Client: The target is the DUF2442 domain-containing protein from Phaeodactylibacter sp.
Target sequence: MGIPLFLKIASIESIEGYTVRLKFNNGEVRAVDFQQFFSRERKYERTLLEDFEKFSQMEVVNGTLTWLCLGITIKDDQGREGFYAFNIDPRKLYDFGAPGEEVG
Starting nanobody sequence: EVQLVESGGGLVQPGGSLRLSCTTSTSLSGLSLVGWYRQAPGKQRELVASITLSGRTNYADSMKGRFTISRDNARNTVFLEMNNLTTEDTAVYYCNALAPVSPGFFPAYWGQGTQVTVSS

Predicted complex (target, then binder):
């Protein structure tokens, strides 16, 4: 099955410690070990490695893996307030992840 | 534009309870996070509780065990049940919602607020 131009995460299949199984919109499941994927040099990634409760709060939002508990509130040039949440490009997760069996 | 309407605030004695409601003009399924914030005079606005689309809740540490957030998708309403209120809970309570528009960015929408006053 080909990789679509706009690869998206369809669902979180399981969270087992820092290994998360993700189903993508091409039907494939990939297992990602976040202890290897994250860098402790990056503040948000370090925070998640050090706080499993926050790590486990991941959500699939608009096809990306997102932590709504981490981010910054900003105002745009028109005064409109918004939140930039920490999120991960699904392509990076797909490319890093190992092929996995569908959880069924 | 998402509109949020709060209700249920008022005057209550210490030890009392209130239930706040936040009704959204759009489906809750289109809102990634809905929550309650509060602001007491002279203080910064602070998170009270939030609930995600998947139903995961988060509470500020000081609200632990006293407050419960819940959602009713059929009525597009999020509730905050507040128990064992003290004068320190006196504040304007605001409903807040985040809607996804692009990867990682969530425009924020706020209600006008509802006053909660805890006084003996």
């Amino acid at each position: 099955m080909g990789i679509p131009l706009f690869l998206k995460i369809a669902s979180i299949e399981s969270i087992e410690g820092y290994t998360v199984r993700l189903k993508f919109n091409n039907g494939e499941v990939r297992a990602v070990d976040f202890q290897q994927f994250f860098s402790r040099e990056r503040k948000y990634e370090r925070t998640l490695l050090e706080d499993f409760e926050k790590f486990s709060q991941m959500e699939v939002v608009n096809g990306t893996l997102t932590w709504l508990c981490l981010g910054i509130t900003i105002k745009d040039d028109q005064g409109r307030e918004g939140f930039y949440a920490f999120n991960i490009d699904p392509r990076k997760l797909y490319d890093f992840g190992a092929p996995g069996e569908e959880v069924g | 534009e998402v509109q949020l309407v709060e209700s249920g605030g008022g005057l209550v004695q210490p030890g009392g309870s209130l239930r706040l409601s936040c009704t959204t003009s759009t489906s809750l399924s289109g809102l990634s996070l809905v929550g309650w914030y509060r602001q007491a005079p002279g203080k910064q606005r602070e998170l009270v509780a939030s609930i995600t689309l998947s139903g995961r809740t988060n509470y500020a540490d000081s609200m632990k065990g006293r407050f419960t957030i819940s959602r009713d998708n059929a009525r597009n309403t999020v509730f905050l049940e507040m128990n064992n209120l003290t004068t320190e809970d006196t504040a304007v309570y605001y409903c807040n919602a985040l809607a996804p528009v692009s990867p990682g960015f969530f425009p924020a929408y706020w209600g006008q607020g509802t006053q909660v006053t805890v006084s003996s």
All structures and binding outcomes discussed here are computational estimates based on predicted interfaces; none has been measured.

Client: Counting straight along each chain, Pro103 sits in the binder's CDR3. Is it correct to say that the design with arginine in place of Pro103 outperforms the parent sequence in binding the target?

Consultant: Incorrect; its predicted performance is on par, so the parent sequence stays as it is. Pro103 only grazes the target's Asn62 and Thr64. The arginine lies against Thr64 and Asn87 and forms a salt bridge with the target's Asp89. Opposite charges suit each other, but the new contact presumably adds little overall, perhaps because it sits at an exposed edge.

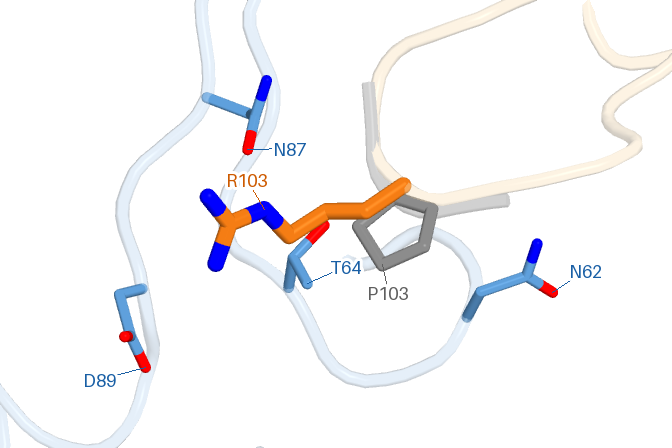
Arginine in place of the binder's Pro103 (old side chain gray, new one orange), with the target's Asn62, Thr64, Asn87 and Asp89 in blue. Here and below, any dashes link polar atoms that lie close in one sampled model; the text goes by what most predictions agree on, which may be fewer bonds.

Client: How does binding shift, if at all, with two substitutions together: serine in place of Gly30 in CDR1, and arginine in place of Leu53 in CDR2?

Consultant: It shifts upward, by a plain margin in the predictions, and both substitutions carry forward into the parent sequence. Neither Gly30 nor Leu53 holds a steady contact with the target. Ser30 makes none either, and Arg53 comes only lightly against the target's Val60. Those contacts don't explain the gain, and with the two changes made together, neither can claim it.

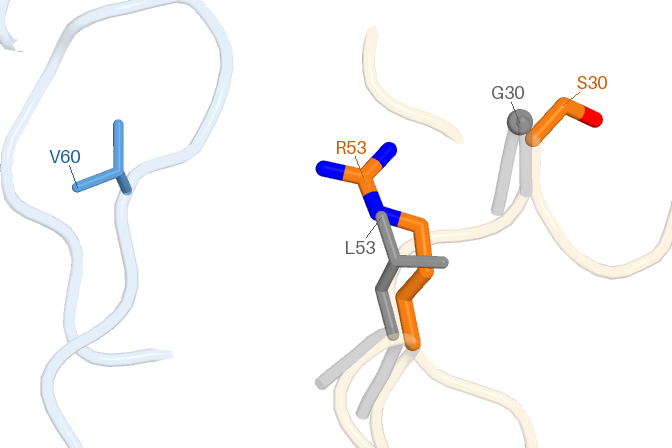
Arginine in place of the binder's Leu53 and serine in place of Gly30, with the target's Val60.

Client: Phe105 is in CDR3. Is the design with leucine in place of Phe105 expected to keep, gain or lose binding to the target?

Consultant: It is likely to lose binding, so the parent sequence is unchanged. Phe105 spreads across the target's Ile74, Gly82, Phe83 and Tyr84, whereas the leucine reaches only Ile74. Leucine is still hydrophobic, so the likely problem is its smaller size and the loss of the aromatic ring beside Phe83 and Tyr84.

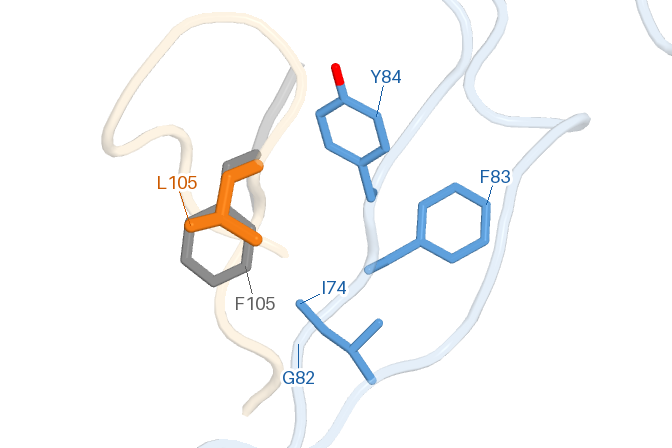
Leucine in place of the binder's Phe105, with the target's Ile74, Gly82, Phe83 and Tyr84.

Client: Which direction does the affinity for the target move with phenylalanine in place of Leu33 in CDR1 and alanine in place of Pro103 in CDR3?

Consultant: Downward, according to the predictions, and neither substitution is kept. Leu33 makes light contact with the target's Leu68, and the phenylalanine presses against it more fully. Pro103 brushes Thr64 and Asn87, while the alanine brushes only Asn87. The extra contact at Leu68 evidently doesn't rescue the pair, but this design can't show which substitution does the harm.

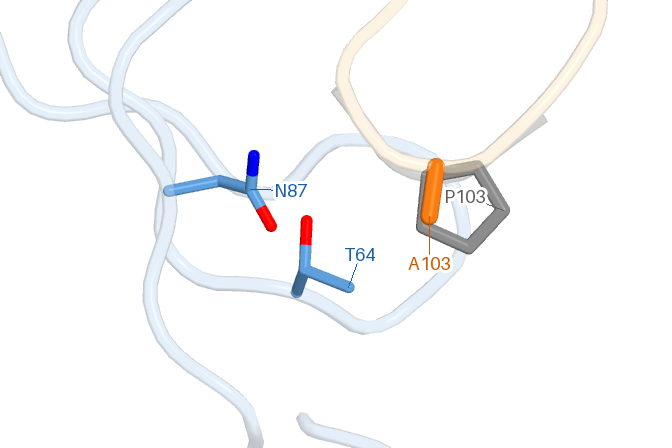
Alanine in place of the binder's Pro103, with the target's Thr64 and Asn87.

Client: The parent sequence now carries Ser30 and Arg53. What is the effect of arginine in place of Pro103 on how well this version recognises the target?

Consultant: Recognition suffers in the predictions, and Pro103 stays. The arginine again forms a salt bridge with the target's Asp89 and rests against Asp89 and Thr64, where the proline made only light contact with Thr64 and Asn87. Elsewhere, however, the binder's Arg56 loses its salt bridge with the target's Glu59. One charge pairing gained for another lost may be why the new contact brings no benefit.

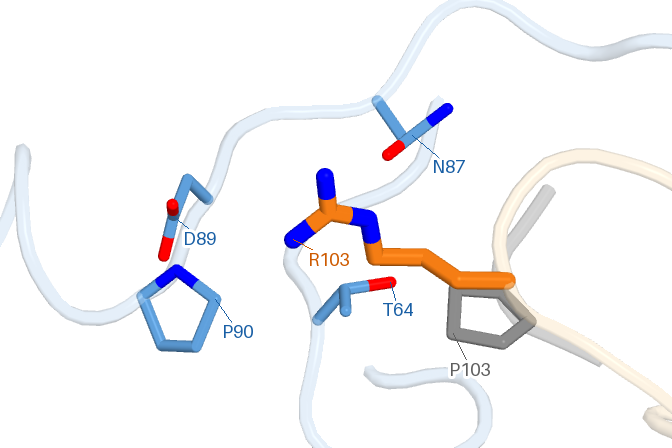
Arginine in place of the binder's Pro103 in the updated parent sequence, with the target's Thr64, Asn87, Asp89 and Pro90.

Client: Back to Phe105 in CDR3. Is it correct to say that arginine in its place outperforms the parent sequence?

Consultant: Incorrect; it is predicted to underperform, and Phe105 remains. The arginine hydrogen-bonds to the target's Tyr84 and lies against it, but gives up the phenylalanine's contacts with Ile74, Gly82 and Phe83. The binder's Arg56 also loses its contact with the target's Gln57. A likely reason is that a charged side chain is a poor substitute for an aromatic one on this largely nonpolar patch.

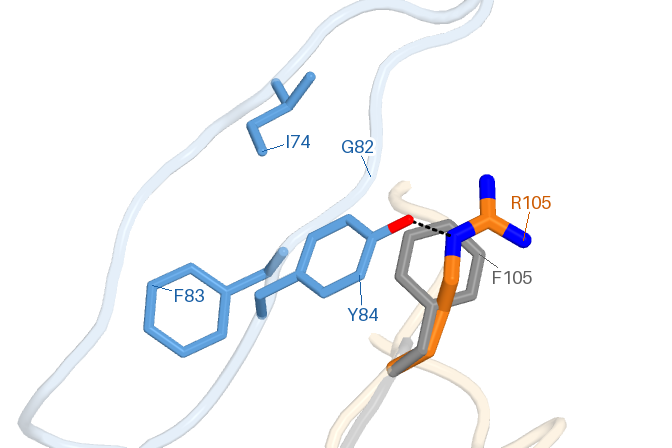
Arginine in place of the binder's Phe105, with the target's Ile74, Gly82, Phe83 and Tyr84.

Client: Next to it is Phe106. How does binding shift, if at all, with tyrosine in place of Phe106?

Consultant: It shifts sharply downward in the predictions, so Phe106 stays. Its side chain sits among the target's Val61, Thr66, Leu68, Phe83 and Ala85, and its backbone pairs with that of Phe83. The model can't place the tyrosine reliably, so its contacts can't be compared. The added hydroxyl may be unwelcome in such mostly nonpolar surroundings.

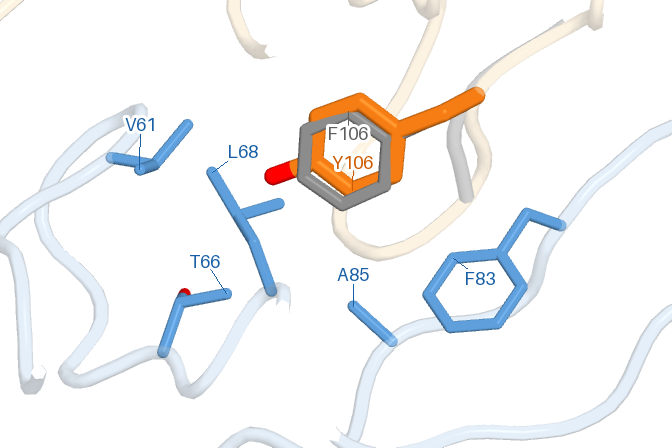
Tyrosine in place of the binder's Phe106, with the target's Val61, Thr66, Leu68, Phe83 and Ala85.

Client: Is leucine in place of Phe106 expected to keep, gain or lose binding?

Consultant: It is expected to lose binding, and the parent sequence stands. The leucine keeps the backbone hydrogen bonding with the target's Phe83 and still meets Leu68, but it no longer fills the space beside Val61, Thr66, Phe83 and Ala85. It is nonpolar like phenylalanine, so its smaller size is the probable weakness.

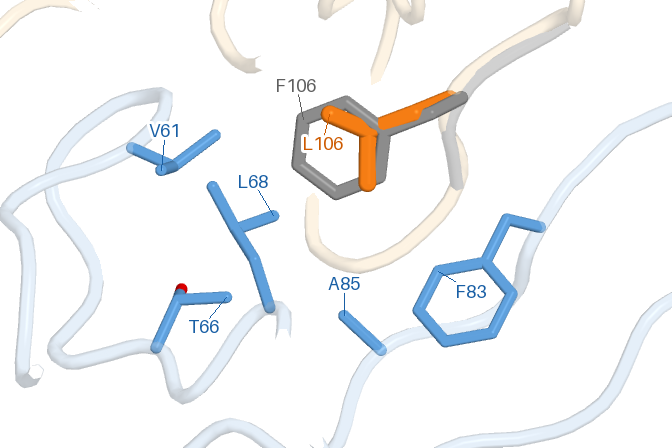
Leucine in place of the binder's Phe106, with the target's Val61, Thr66, Leu68, Phe83 and Ala85.

Client: Pro107 comes next in CDR3. Which direction does affinity move with leucine in its place?

Consultant: Upward, and by a large predicted margin, so Leu107 joins the parent sequence. Pro107 has only slight contact with the target's Glu81 and Gly82. The leucine instead lies along Arg80, probably against the nonpolar part of that long side chain. That single contact looks too modest to account for the full size of the gain.

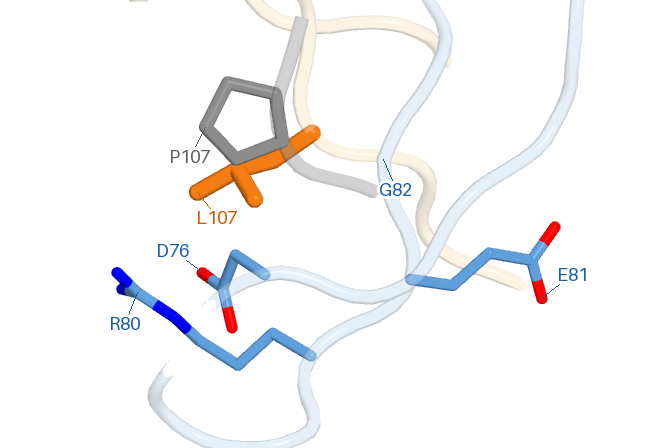
Leucine in place of the binder's Pro107, with the target's Asp76, Arg80, Glu81 and Gly82.

Client: With Leu107 in place, what does tyrosine in place of Gly104, also in CDR3, do to recognition of the target?

Consultant: Recognition suffers in the predictions, and Gly104 is retained. The glycine's backbone pairs with that of the target's Ala85, and the tyrosine preserves this pairing. Its ring adds contacts with Tyr84 and Asn87, and the binder's Pro103 now meets the target's Asn62. In exchange, Leu107 loses its hold on Arg80. The bulky side chain may disturb its neighbours more than its own contacts repay.

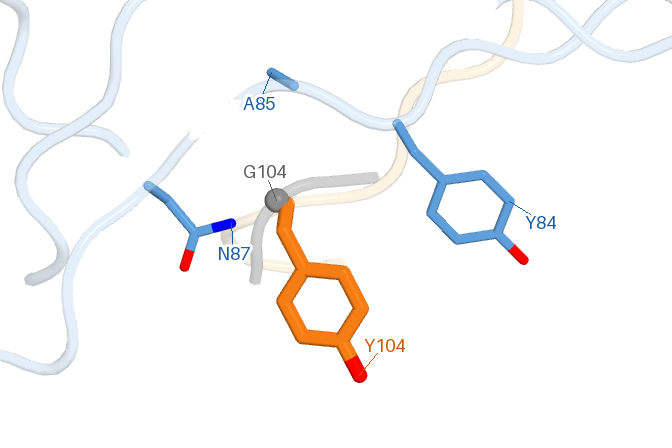
Tyrosine in place of the binder's Gly104, with the target's Tyr84, Ala85 and Asn87.

Client: Is it correct to say that valine in place of Phe106 outperforms the parent sequence?

Consultant: Incorrect; it is predicted to fall far short, and Phe106 stays. The valine keeps the backbone pairing with the target's Phe83 and touches its side chain, but loses Val61, Thr66, Leu68 and Ala85. The binder's Leu98 also comes away from Phe83, while the backbone of Ser102 gains a hydrogen bond to Asn62. Valine is probably too small to fill the space.

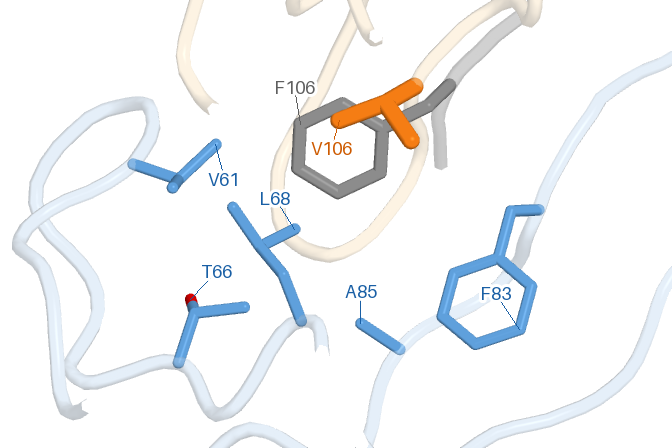
Valine in place of the binder's Phe106, with the target's Val61, Thr66, Leu68, Phe83 and Ala85.

Client: How does binding shift, if at all, with aspartate in place of Gly104?

Consultant: It shifts downward in the predictions, so the glycine is kept. The backbone pairing with the target's Ala85 survives, and the aspartate side chain adds no contact of its own. The listed contacts therefore don't explain the loss, though a charged group that gains no partner may carry a cost.

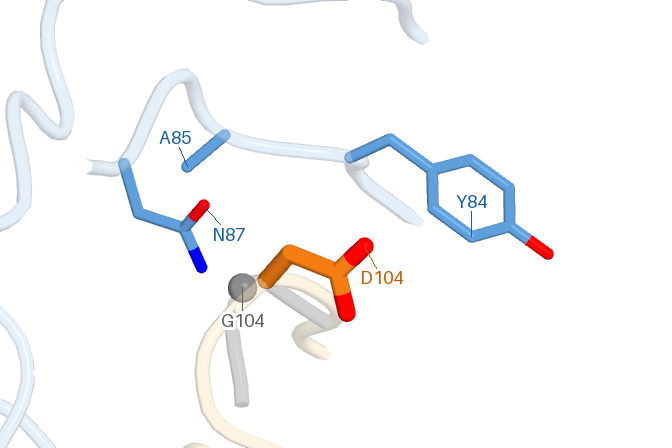
Aspartate in place of the binder's Gly104, with the target's Tyr84, Ala85 and Asn87.

Client: Arg56 lies in CDR2. Is tyrosine in its place expected to keep, gain or lose binding?

Consultant: It is likely to keep it, with predicted binding about level, so the parent sequence doesn't change. The Arg56 side chain hydrogen-bonds to the backbone of the target's Ser56 and Met58, rests on Gln57 and forms a salt bridge with Glu59. The tyrosine retains the Ser56 bond and the Gln57 contact but loses the other two. The binder's Ser32 newly meets Leu68, which may help to offset that.

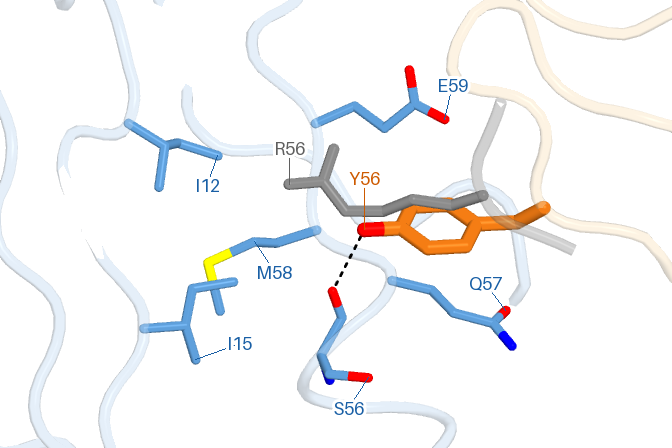
Tyrosine in place of the binder's Arg56, with the target's Ile12, Ile15, Ser56, Gln57, Met58 and Glu59.

Client: Which direction does affinity move with glutamine in place of Ala108, near the end of CDR3?

Consultant: Nowhere; it stays put in the predictions, and Ala108 remains. The alanine pairs backbone to backbone with the target's Glu81 and lies against it. The glutamine keeps both contacts and adds side-chain hydrogen bonds to Thr73 and Glu81, while the binder's Ser32 meets Leu68. The polar side chain is evidently tolerated, but its extra bonds bring no predicted advantage.

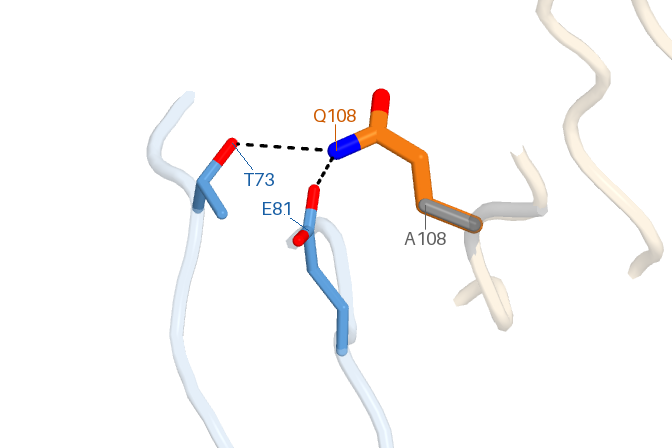
Glutamine in place of the binder's Ala108, with the target's Thr73 and Glu81.

Client: What is the effect on recognition of phenylalanine in place of Thr57 in CDR2, together with glutamate in place of Leu107 in CDR3?

Consultant: Recognition looks essentially the same in the predictions, and neither substitution is adopted. The backbone at position 57 hydrogen-bonds to the target's Gln57 with either residue. Glu107 makes only faint contact with Arg80, Glu81 and Gly82, where Leu107 lay firmly against Arg80. The binder's Trp110 gains contact with Glu81. Leucine's grip on Arg80 thus seems dispensable in this pairing, though the separate effects remain unknown.

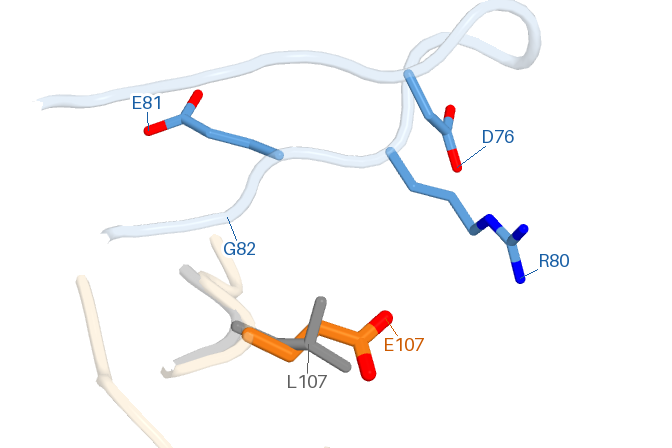
Glutamate in place of the binder's Leu107, with the target's Asp76, Arg80, Glu81 and Gly82.

Client: Is it correct to say that tyrosine in place of Ser102 in CDR3 outperforms the parent sequence?

Consultant: Incorrect; predicted performance is on par, and Ser102 stays. The serine only skims the target's Asn62. The tyrosine turns to Tyr84 instead, hydrogen-bonding to it and resting against it. This position appears to accept a larger aromatic residue, without a predicted gain from the added contact.

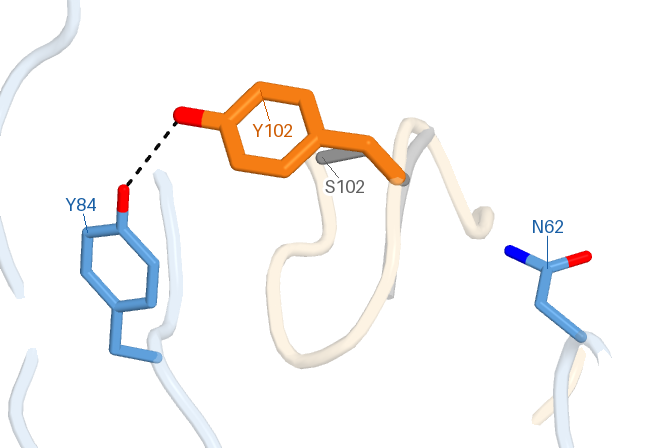
Tyrosine in place of the binder's Ser102, with the target's Asn62 and Tyr84.

Client: How does binding shift, if at all, with histidine in place of Asn58 in CDR2 and isoleucine in place of Phe106 in CDR3?

Consultant: It shifts sharply downward in the predictions, and the parent sequence keeps both residues. Asn58 lies against the target's Gln57, and Phe106 fills the space around Val61, Thr66, Leu68, Phe83 and Ala85. Neither replacement can be placed with confidence, so contacts can't explain the drop. Losing Phe106 is a plausible contributor, but the two effects aren't separated.

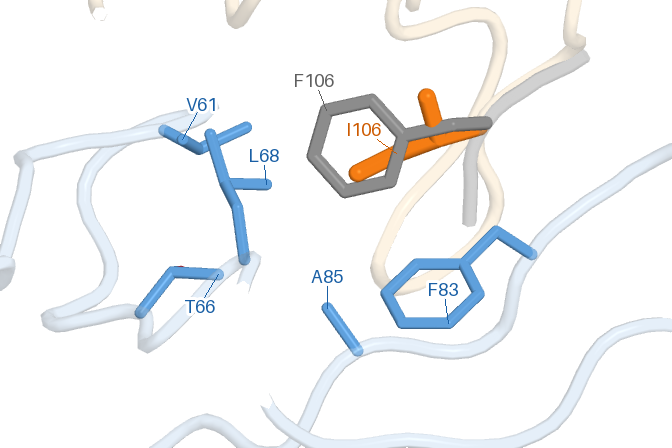
Isoleucine in place of the binder's Phe106, with the target's Val61, Thr66, Leu68, Phe83 and Ala85.

Client: Which sequence stands as the overall best?

Consultant: The one carrying Ser30, Arg53 and Leu107. It is predicted to bind far better than the starting sequence, though confidence in its modelled interface is only moderate.
Final sequence: EVQLVESGGGLVQPGGSLRLSCTTSTSLSSLSLVGWYRQAPGKQRELVASITRSGRTNYADSMKGRFTISRDNARNTVFLEMNNLTTEDTAVYYCNALAPVSPGFFLAYWGQGTQVTVSS

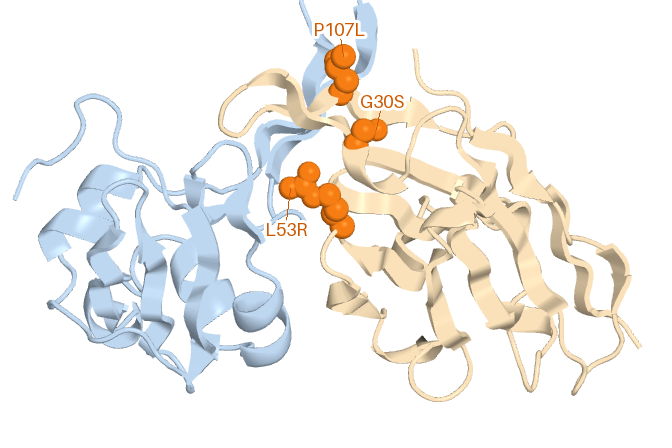
The whole final complex, with the target in pale blue, the binder in pale orange and the side chains that differ from the start as orange spheres.

Client: What, then, does this target want from a binder?

Consultant: Above all, the predictions favor a large, nonpolar aromatic pair in CDR3. Phe106 fills the space around the target's Val61, Thr66, Leu68, Phe83 and Ala85; leucine, valine and tyrosine all do worse there. Phe105 covers Ile74, Gly82, Phe83 and Tyr84, and neither leucine nor arginine replaces it. Beside them, Gly104 is best left without a side chain, since both tyrosine and aspartate lower predicted binding even with the backbone pairing intact.

At position 107, leucine is strongly favored over proline, although glutamate holds level when paired with Phe57, so contact with Arg80 is probably not the whole story. Ser30 and Arg53 help as a pair, with their shares unresolved.

Around the edge, polar contacts have more freedom. Arg56 can become tyrosine, Ala108 glutamine and Ser102 tyrosine with little predicted change. Thr52 and Ser54, which hydrogen-bond to the target's Glu59, and Trp110, which bonds to Glu81, look useful in the model but are untested.

What to avoid is shrinking or adding polarity to the aromatic pair, building onto Gly104, or assuming that every new contact pays. Arginine at position 103 gains a salt bridge with Asp89, yet is predicted level in one parent sequence and worse in another.